The target is a BetR domain-containing protein from Micrococcales, or possibly one domain of it.

Target sequence: MDKNRVTKQIARRVSSAIADRGFDVQSVAQAADITTPDLTDRLQGRVEFEVDVLVRVGGFMRFPVTRFMEVAA

Starting nanobody, numbered sequentially along the chain: QVQLVESGGGLVRTGGSLRLSCAASGSTSVLTSMKWYRQAPGLQREWIATIKGGGRVDYASSVEGRFTGSRENEETVYLYLNNLEPEDTAVYYCEVKDLLTSRSYWGQGTQVTVSS

This is the structural model for those sequences.
Amino acid sequence: MDKNRVTKQIARRVSSAIADRGFDVQSVAQAADITTPDLTDRLQGRVEFEVDVLVRVGGFMRFPVTRFMEVAA
Amino acid sequence: QVQLVESGGGLVRTGGSLRLSCAASGSTSVLTSMKWYRQAPGLQREWIATIKGGGRVDYASSVEGRFTGSRENEETVYLYLNNLEPEDTAVYYCEVKDLLTSRSYWGQGTQVTVSS
């Protein structure tokens, strides 16, 4: 399993959800209880999103966490 | 800085098919969903599809059922054009926005010409 590809897929889904729902990165980082640079590292695919971060982001945006973690067939 | 390159256009007969590609490159941008537009001569640019980060695709009603979008990876998407008609003749563009700056990036476009 290519963890780099999965990490980047999740990052792309999160970044698309932020844009589509009209949030800004600073507000999302605050909701996830991490710094804006830490969120940016994760959005760029440099660092894997932890599940607890995904739960906080999804809860804030009212976006189902399972949709972040879906793998394309 | 982000560069977008569309490719795959060409001349095809009515009823024919083409596959368009859009590839993004850029070192530090956080890119959102990639979108396809087209512009026929003398007309305004028309949105035709949005390929979301998870690979789901929203279509304009004018192309739904005939065009299919897909994502190859984080930087590359395709648009399959089927059952092409002369009114599909246009320059096809892809667009992406940088989430951090809200700046839009556009490619140079790829020409699709459908003959009768």
């Amino acid at each position: 399993m290519d963890k780099n590809r999965v990490t980047k897929q999740i990052a792309r889904r999160v970044s698309s959800a932020i844009a589509d729902r009209g949030f800004d990165v600073q507000s999302v980082a605050q909701a996830a209880d991490i710094t804006t640079p830490d969120l940016t590292d994760r959005l760029q695919g440099r660092v894997e999103f932890e599940v607890d971060v995904l739960v906080r982001v999804g809860g804030f945006m009212r976006f189902p966490v399972t949709r972040f973690m879906e793998v394309a067939a | 800085q982000v560069q977008l390159v569309e490719s795959g256009g060409g001349l095809v007969r009515t009823g024919g098919s083409l596959r368009l590609s859009c590839a993004a490159s850029g070192s530090t941008s956080v890119l959102t969903s990639m979108k396809w537009y087209r512009q026929a001569p003398g007309l305004q640019r028309e949105w035709i599809a949005t390929i979301k980060g998870g690979g789901r695709v929203d279509y304009a009603s004018s192309v739904e059922g005939r065009f299919t979008g897909s994502r190859e990876n984080e930087e590359t998407v395709y648009l399959y054009l089927n059952n092409l008609e002369p009114e599909d003749t246009a320059v096809y563009y892809c667009e992406v926005k940088d989430l951090l700056t809200s700046r839009s990036y556009w490619g140079q476009g790829t020409q699709v010409t459908v003959s009768s």

Every structure and binding outcome described here is computed, not measured.

## Trial 1: G54M/L100S

Q: The binder's G54, in CDR2, only grazes target R13, while its L100, in CDR3, packs against target V25. What does G54M/L100S do?

A: The variant is predicted to bind more weakly than the starting design, which remains the incumbent. It has no reliable modelled pose. Losing leucine's hydrophobic contact may matter, but the two changes cannot be separated here.

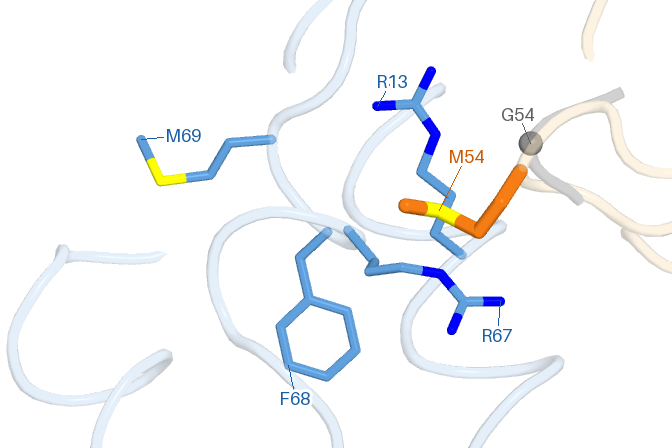
G54M overlaid on the earlier pose near target R13, R67, F68 and M69, with the old side chain gray, the new one orange and target residues blue. The close-ups each come from a single predicted structure, whose polar contacts are dashed; the discussion ignores those that don't recur across predictions.

## Trial 2: K97R/L100S/S102N

Q: In CDR3, K97 and S102 make no steady contact with the target, and L100 rests on target V25. How does K97R/L100S/S102N fare?

A: Predicted binding is reduced, and no dependable pose emerges. Only L100S removes an established contact, which makes it a suspect without proving the case.

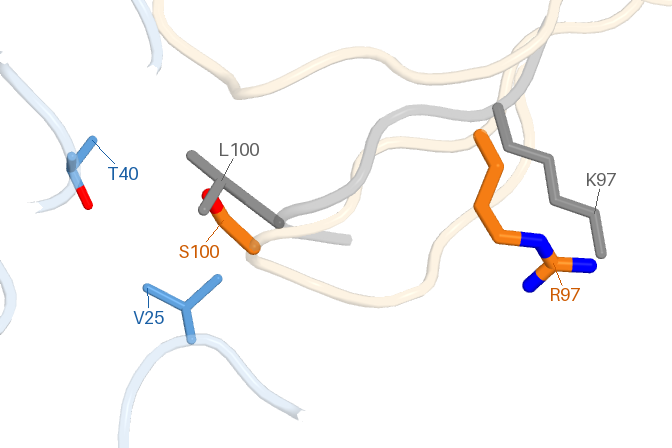
L100S and K97R, with target V25 and T40.

## Trial 3: R56D/L99N/L100Q

Q: The binder's R56, in CDR2, lies near the like-charged target R67. L99 packs against target S15, I18, A19 and V25, and L100 shares V25. What follows from R56D/L99N/L100Q?

A: The set is expected to reduce affinity, and the binder's placement becomes uncertain. Reversing the charge might relieve repulsion, but two polar amides are probably poor substitutes for leucines on a largely hydrophobic patch.

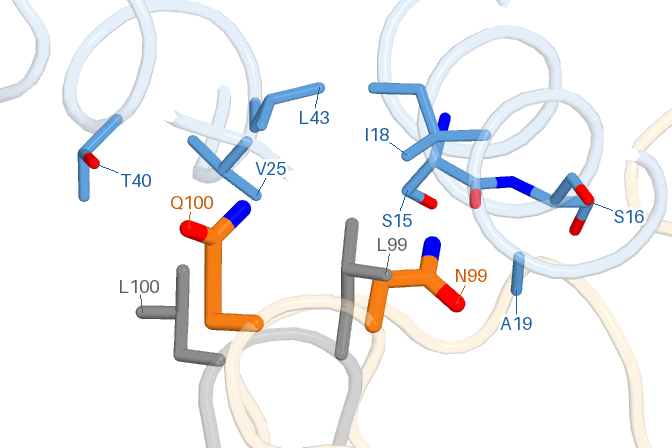
L99N and L100Q overlaid on the earlier pose, with target S15, I18, A19 and V25.

## Trial 4: S29G/K52R

Q: S29 in CDR1 has no steady partner, and K52 in CDR2 just brushes target D20. What is the effect of S29G/K52R?

A: This is a poorer predicted binder, with no settled pose. Arginine keeps a charge that should suit aspartate, and serine has no contact to lose, so the contacts do not explain the result.

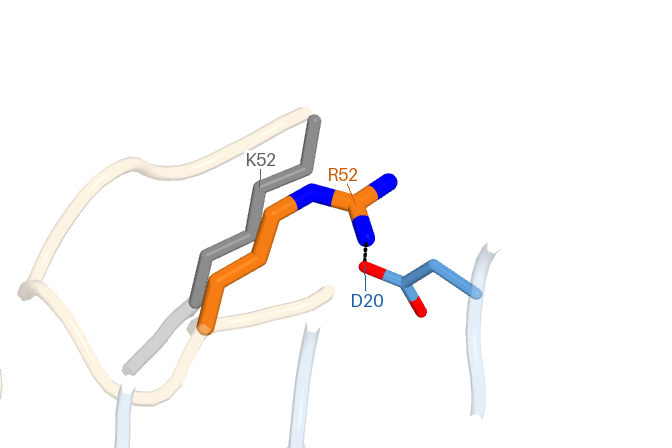
K52R and target D20.

## Trial 5: K52Y/R56P

Q: K52Y/R56P removes two positive charges from CDR2, one at the edge of target D20 and one near target R67. How does the binder respond?

A: The pair is predicted to be damaging and leaves the pose unresolved. Proline could distort the loop, or tyrosine could sit badly beside the aspartate. The starting design is still the incumbent.

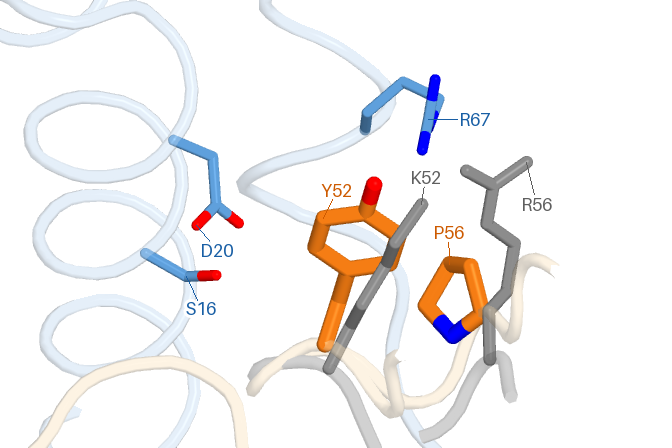
R56P and K52Y, with target S16, D20 and R67.

## Trial 6: S33M/G54M

Q: S33 in CDR1 hydrogen-bonds to target S16, including through a backbone atom, and G54 hardly reaches target R13. What happens with S33M/G54M?

A: The variant is predicted to bind more tightly and becomes the incumbent. M33 packs on target A19, while M54 packs on target S16 and F63 and makes a backbone hydrogen bond to D20. Nearby, binder K52 now packs on target D20, G53 hydrogen-bonds to it through the backbone, and T32 gains target S15.

Binder R56 no longer sits by target R67, though V30 loses target L43 and L31 loses its bond to target S15. The flexible methionines probably bury more surface than the small residues they replace, but neither can take the credit alone.

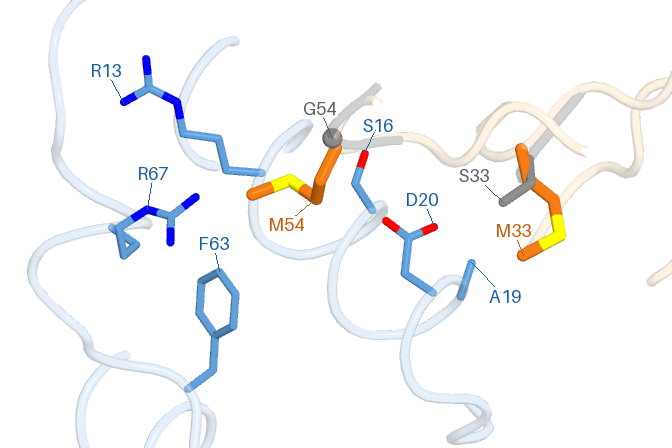
G54M and S33M, with the two binders overlaid beside target S16, A19, D20 and F63.

## Trial 7: K52Y/L99N/L100E

Q: In the incumbent, K52 packs on target D20, L99 covers target S15, I18, A19 and V25, and L100 lies against target T40 and Q44. What does K52Y/L99N/L100E bring?

A: Predicted binding is sharply reduced, with no trustworthy pose. All three changes disturb existing contacts, and stripping both leucines from CDR3 plausibly removes a hydrophobic anchor.

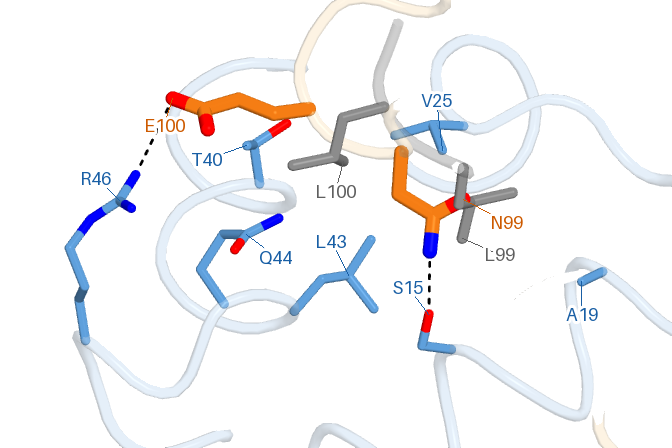
L99N and L100E, with target S15, A19, V25, T40 and Q44.

## Trial 8: K52F/M54G/L100E

Q: Binder K52 touches target D20, M54 touches target S16, F63 and D20, and L100 touches target T40 and Q44. How does K52F/M54G/L100E compare?

A: It is predicted to bind more weakly and cannot be placed with confidence. Glycine gives up the methionine's packing, but the ring at 52 or the acid at 100 could also be responsible.

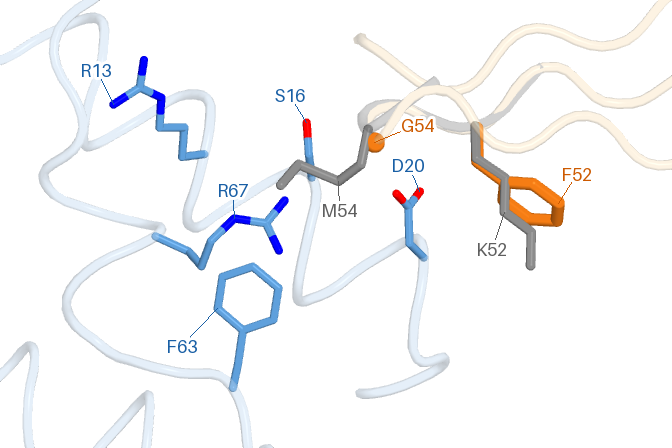
M54G and K52F overlaid on the earlier pose, with target S16, D20 and F63.

## Trial 9: G53Q

Q: G53 in CDR2 makes a backbone hydrogen bond to target D20. What does G53Q do on its own?

A: It is expected to reduce affinity, and the pose becomes unclear. With its backbone so near the target helix, this position may lack room for glutamine, or the loop may need a bend that glycine makes easily.

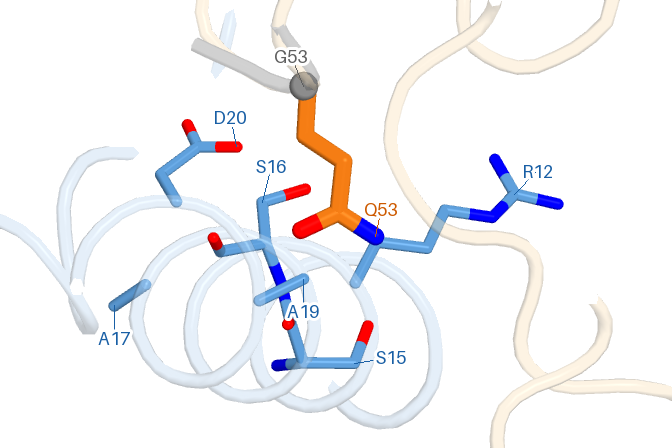
G53Q overlaid on the earlier pose, with target R12, S16, A19 and D20.

## Trial 10: L100S

Q: L100 packs against target T40 and Q44. What is the result of L100S alone?

A: The variant is a far poorer predicted binder, lacking any well-defined pose. In this incumbent, the leucine side chain seems to hold CDR3 against the target, and serine is probably too small to do the same.

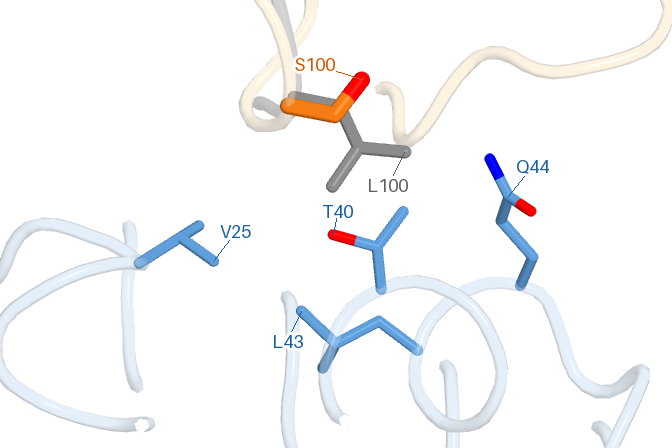
L100S, with target V25, T40, L43 and Q44.

## Trial 11: L100P

Q: L100P puts a nonpolar ring in place of the leucine that meets target T40 and Q44. How does it fare?

A: It is predicted to be severely damaging, again without a reliable pose. Proline has less reach than leucine and restricts the backbone, so being nonpolar is apparently not enough. The S33M/G54M design remains the incumbent.

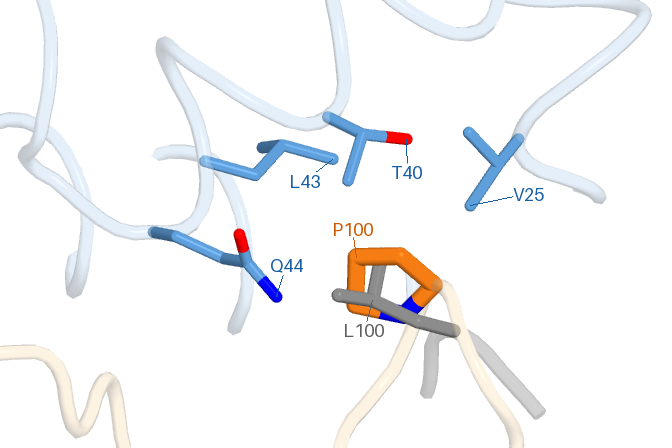
L100P, with target V25, T40, L43 and Q44.

## Trial 12: S29G/T32N/K52R

Q: In CDR1, S29 has no lasting contact and T32 packs on target S15 and A19. In CDR2, K52 packs on target D20. What comes of S29G/T32N/K52R?

A: The combination is expected to enhance affinity, and it takes over as the incumbent. G29 makes a backbone hydrogen bond to target Q44, and R52 forms a salt bridge with target D20. N32 hydrogen-bonds to target S15 and S16 while packing on S16 and A19; its amide, both donor and acceptor, is a natural partner for serines.

Other contacts shift too. Binder L100 gains packing on target V25 and a backbone hydrogen bond to Q26, and V30 trades target Q44 for L43. G53 loses its bond to target D20, and L99 its packing on target V25. Since S29G/K52R was unfavorable in trial 4, the difference may lie in N32, the two methionines, or both.

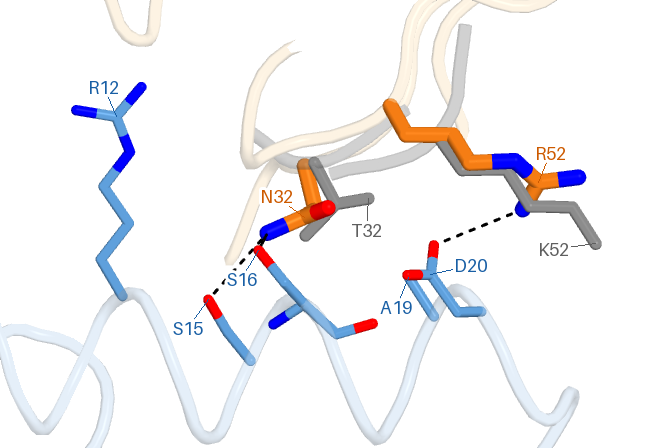
T32N and K52R, with target S15, S16, A19 and D20.

## Trial 13: M33F

Q: The binder's M33 packs on target A19. What does the aromatic substitution M33F do?

A: The variant is predicted to bind much more weakly. F33 touches target D20 as well as A19, but binder L100 loses its backbone hydrogen bond to target Q26. The rigid ring may nudge the binder out of position where methionine can flex to fit.

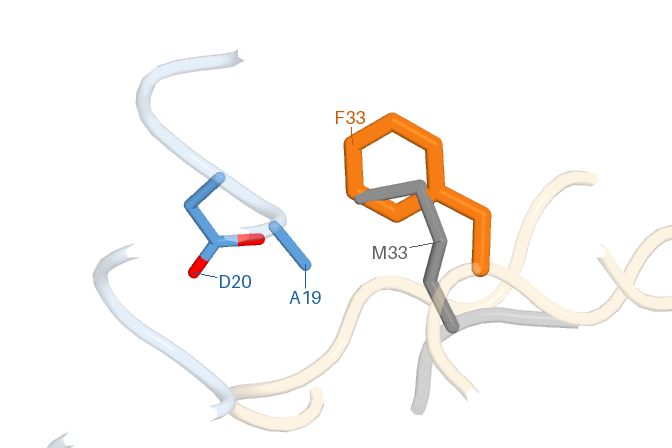
M33F, with target A19 and D20.

## Trial 14: R52N

Q: R52 forms a salt bridge with target D20. What happens with the shorter, neutral side chain of R52N?

A: Predicted binding is essentially unchanged, and the incumbent keeps R52. N52 makes only glancing contact with the aspartate. The salt bridge therefore seems to add little, perhaps because water competes well for both charges.

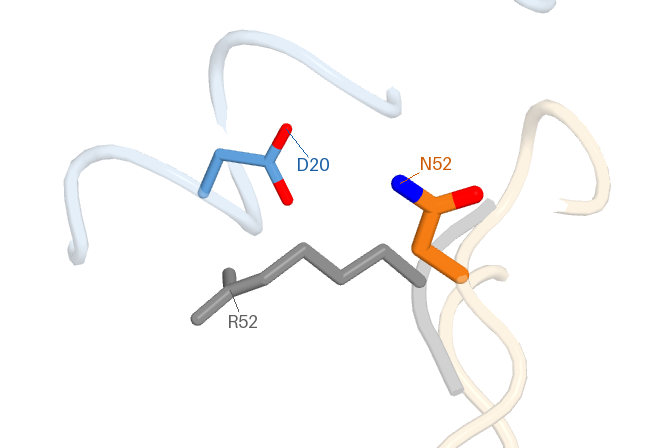
R52N and target D20.

## Trial 15: R52E/G53Q

Q: Binder R52 pairs with target D20, and G53 now lightly touches target R12 and S16. What is the effect of R52E/G53Q?

A: Predicted binding is greatly reduced, and no convincing pose is found. Glutamate could repel the aspartate, a cost that neutral asparagine avoids. However, G53Q was unfavorable alone in trial 9, so the charge cannot be singled out.

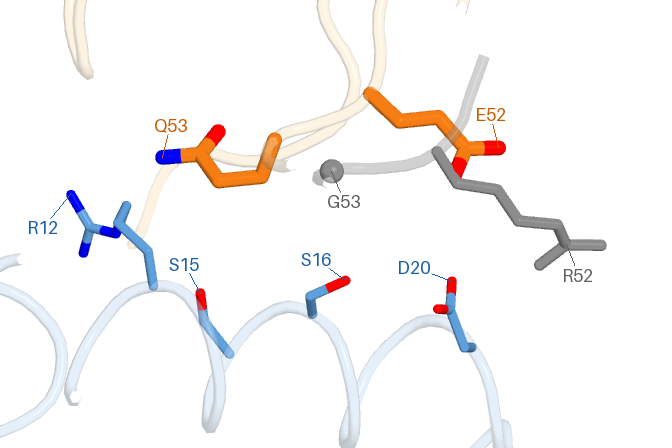
G53Q and R52E, with target R12, S16 and D20.

## Trial 16: L100S

Q: In the current incumbent, L100 packs on target V25 and makes a backbone hydrogen bond to target Q26. What does L100S do here?

A: The change is predicted to be advantageous and is carried forward. S100 keeps the bond to target Q26 without the packing on V25. Binder L31 gains a backbone hydrogen bond to target R12, while framework residue E74 loses a salt bridge to that arginine.

The same change was strongly unfavorable in trial 10. Plausibly, once the backbone bond and a more engaged CDR1 hold the binder, leucine's bulk is dispensable and a smaller residue lets the loops settle.

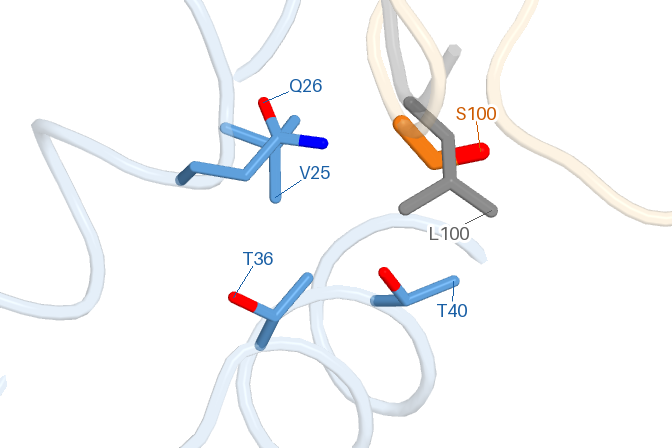
L100S, with target V25, Q26, T36 and T40.

## Trial 17: M33V/R52H/L99F

Q: Binder M33 packs on target A19, and R52 pairs with target D20. L99 packs on target S15, I18 and A19, and its backbone hydrogen-bonds to that of target V25. How does M33V/R52H/L99F fare?

A: It is a much poorer predicted binder, with an undetermined pose. Position 52 has already tolerated losing its charge, so suspicion leans toward the reshaped packing around target A19: valine may fall short and phenylalanine may crowd it.

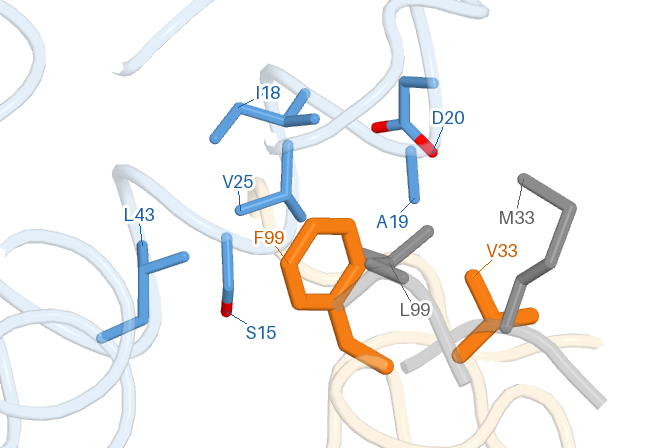
L99F and M33V, with target S15, I18, A19 and V25.

## Trial 18: K97R

Q: K97 in CDR3 has no consistent target partner. What does K97R do?

A: It is predicted to be tolerated, with about the same affinity, and is not adopted. R97 hydrogen-bonds to the backbone of target F23, binder S102 bonds to target D24, and S100 packs on target V25. These extra contacts may only replace interactions with water.

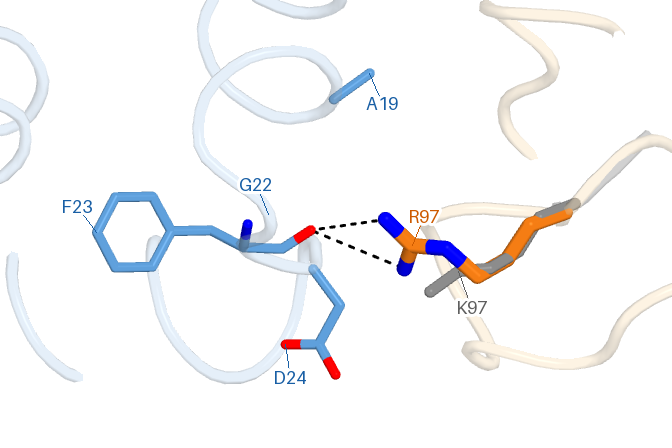
K97R, with target A19, G22, F23 and D24.

## What this target wants

The best design is the one from trial 16, carrying S29G/T32N/S33M/K52R/G54M/L100S. It has a confidently modelled interface and is predicted to bind far more tightly than the start.

Final sequence: QVQLVESGGGLVRTGGSLRLSCAASGSTGVLNMMKWYRQAPGLQREWIATIRGMGRVDYASSVEGRFTGSRENEETVYLYLNNLEPEDTAVYYCEVKDLSTSRSYWGQGTQVTVSS

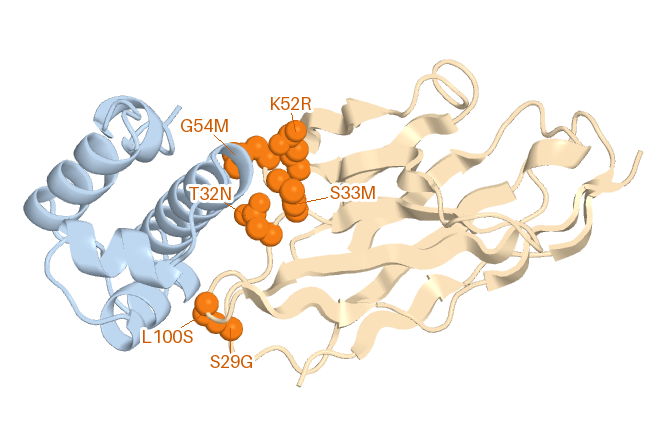
The final complex, with the target pale blue, the binder pale orange and the side chains that differ from the start as orange spheres.

The predictions favor a binder that covers the target helix from R12 to D20 with flexible nonpolar side chains. Binder M33 and L99 meet at target A19, L99 also covers target S15 and I18, and M54 lies across target R12, R13 and S16. The amide of N32 suits target S15 and S16. These residues were mostly tested in groups, so their individual contributions are uncertain.

Around that core, the models favor backbone hydrogen bonds: binder T28 and G29 to target Q44, L31 to target R12, L99 to target V25, and S100 to target Q26. Binder V30 adds packing on target L43. Position 53 appears to prefer glycine, and position 52 accepts arginine or asparagine about equally. At 100, leucine is favored until CDR1 and the bond to target Q26 are in place, and serine afterward.

The predictions argue against phenylalanine at 33, glutamine at 53 and proline at 100. They also suggest caution with replacing L99 or putting an aromatic or acidic residue at 52, although those changes never came alone. Throughout, a good fit appears to matter more than an extra contact.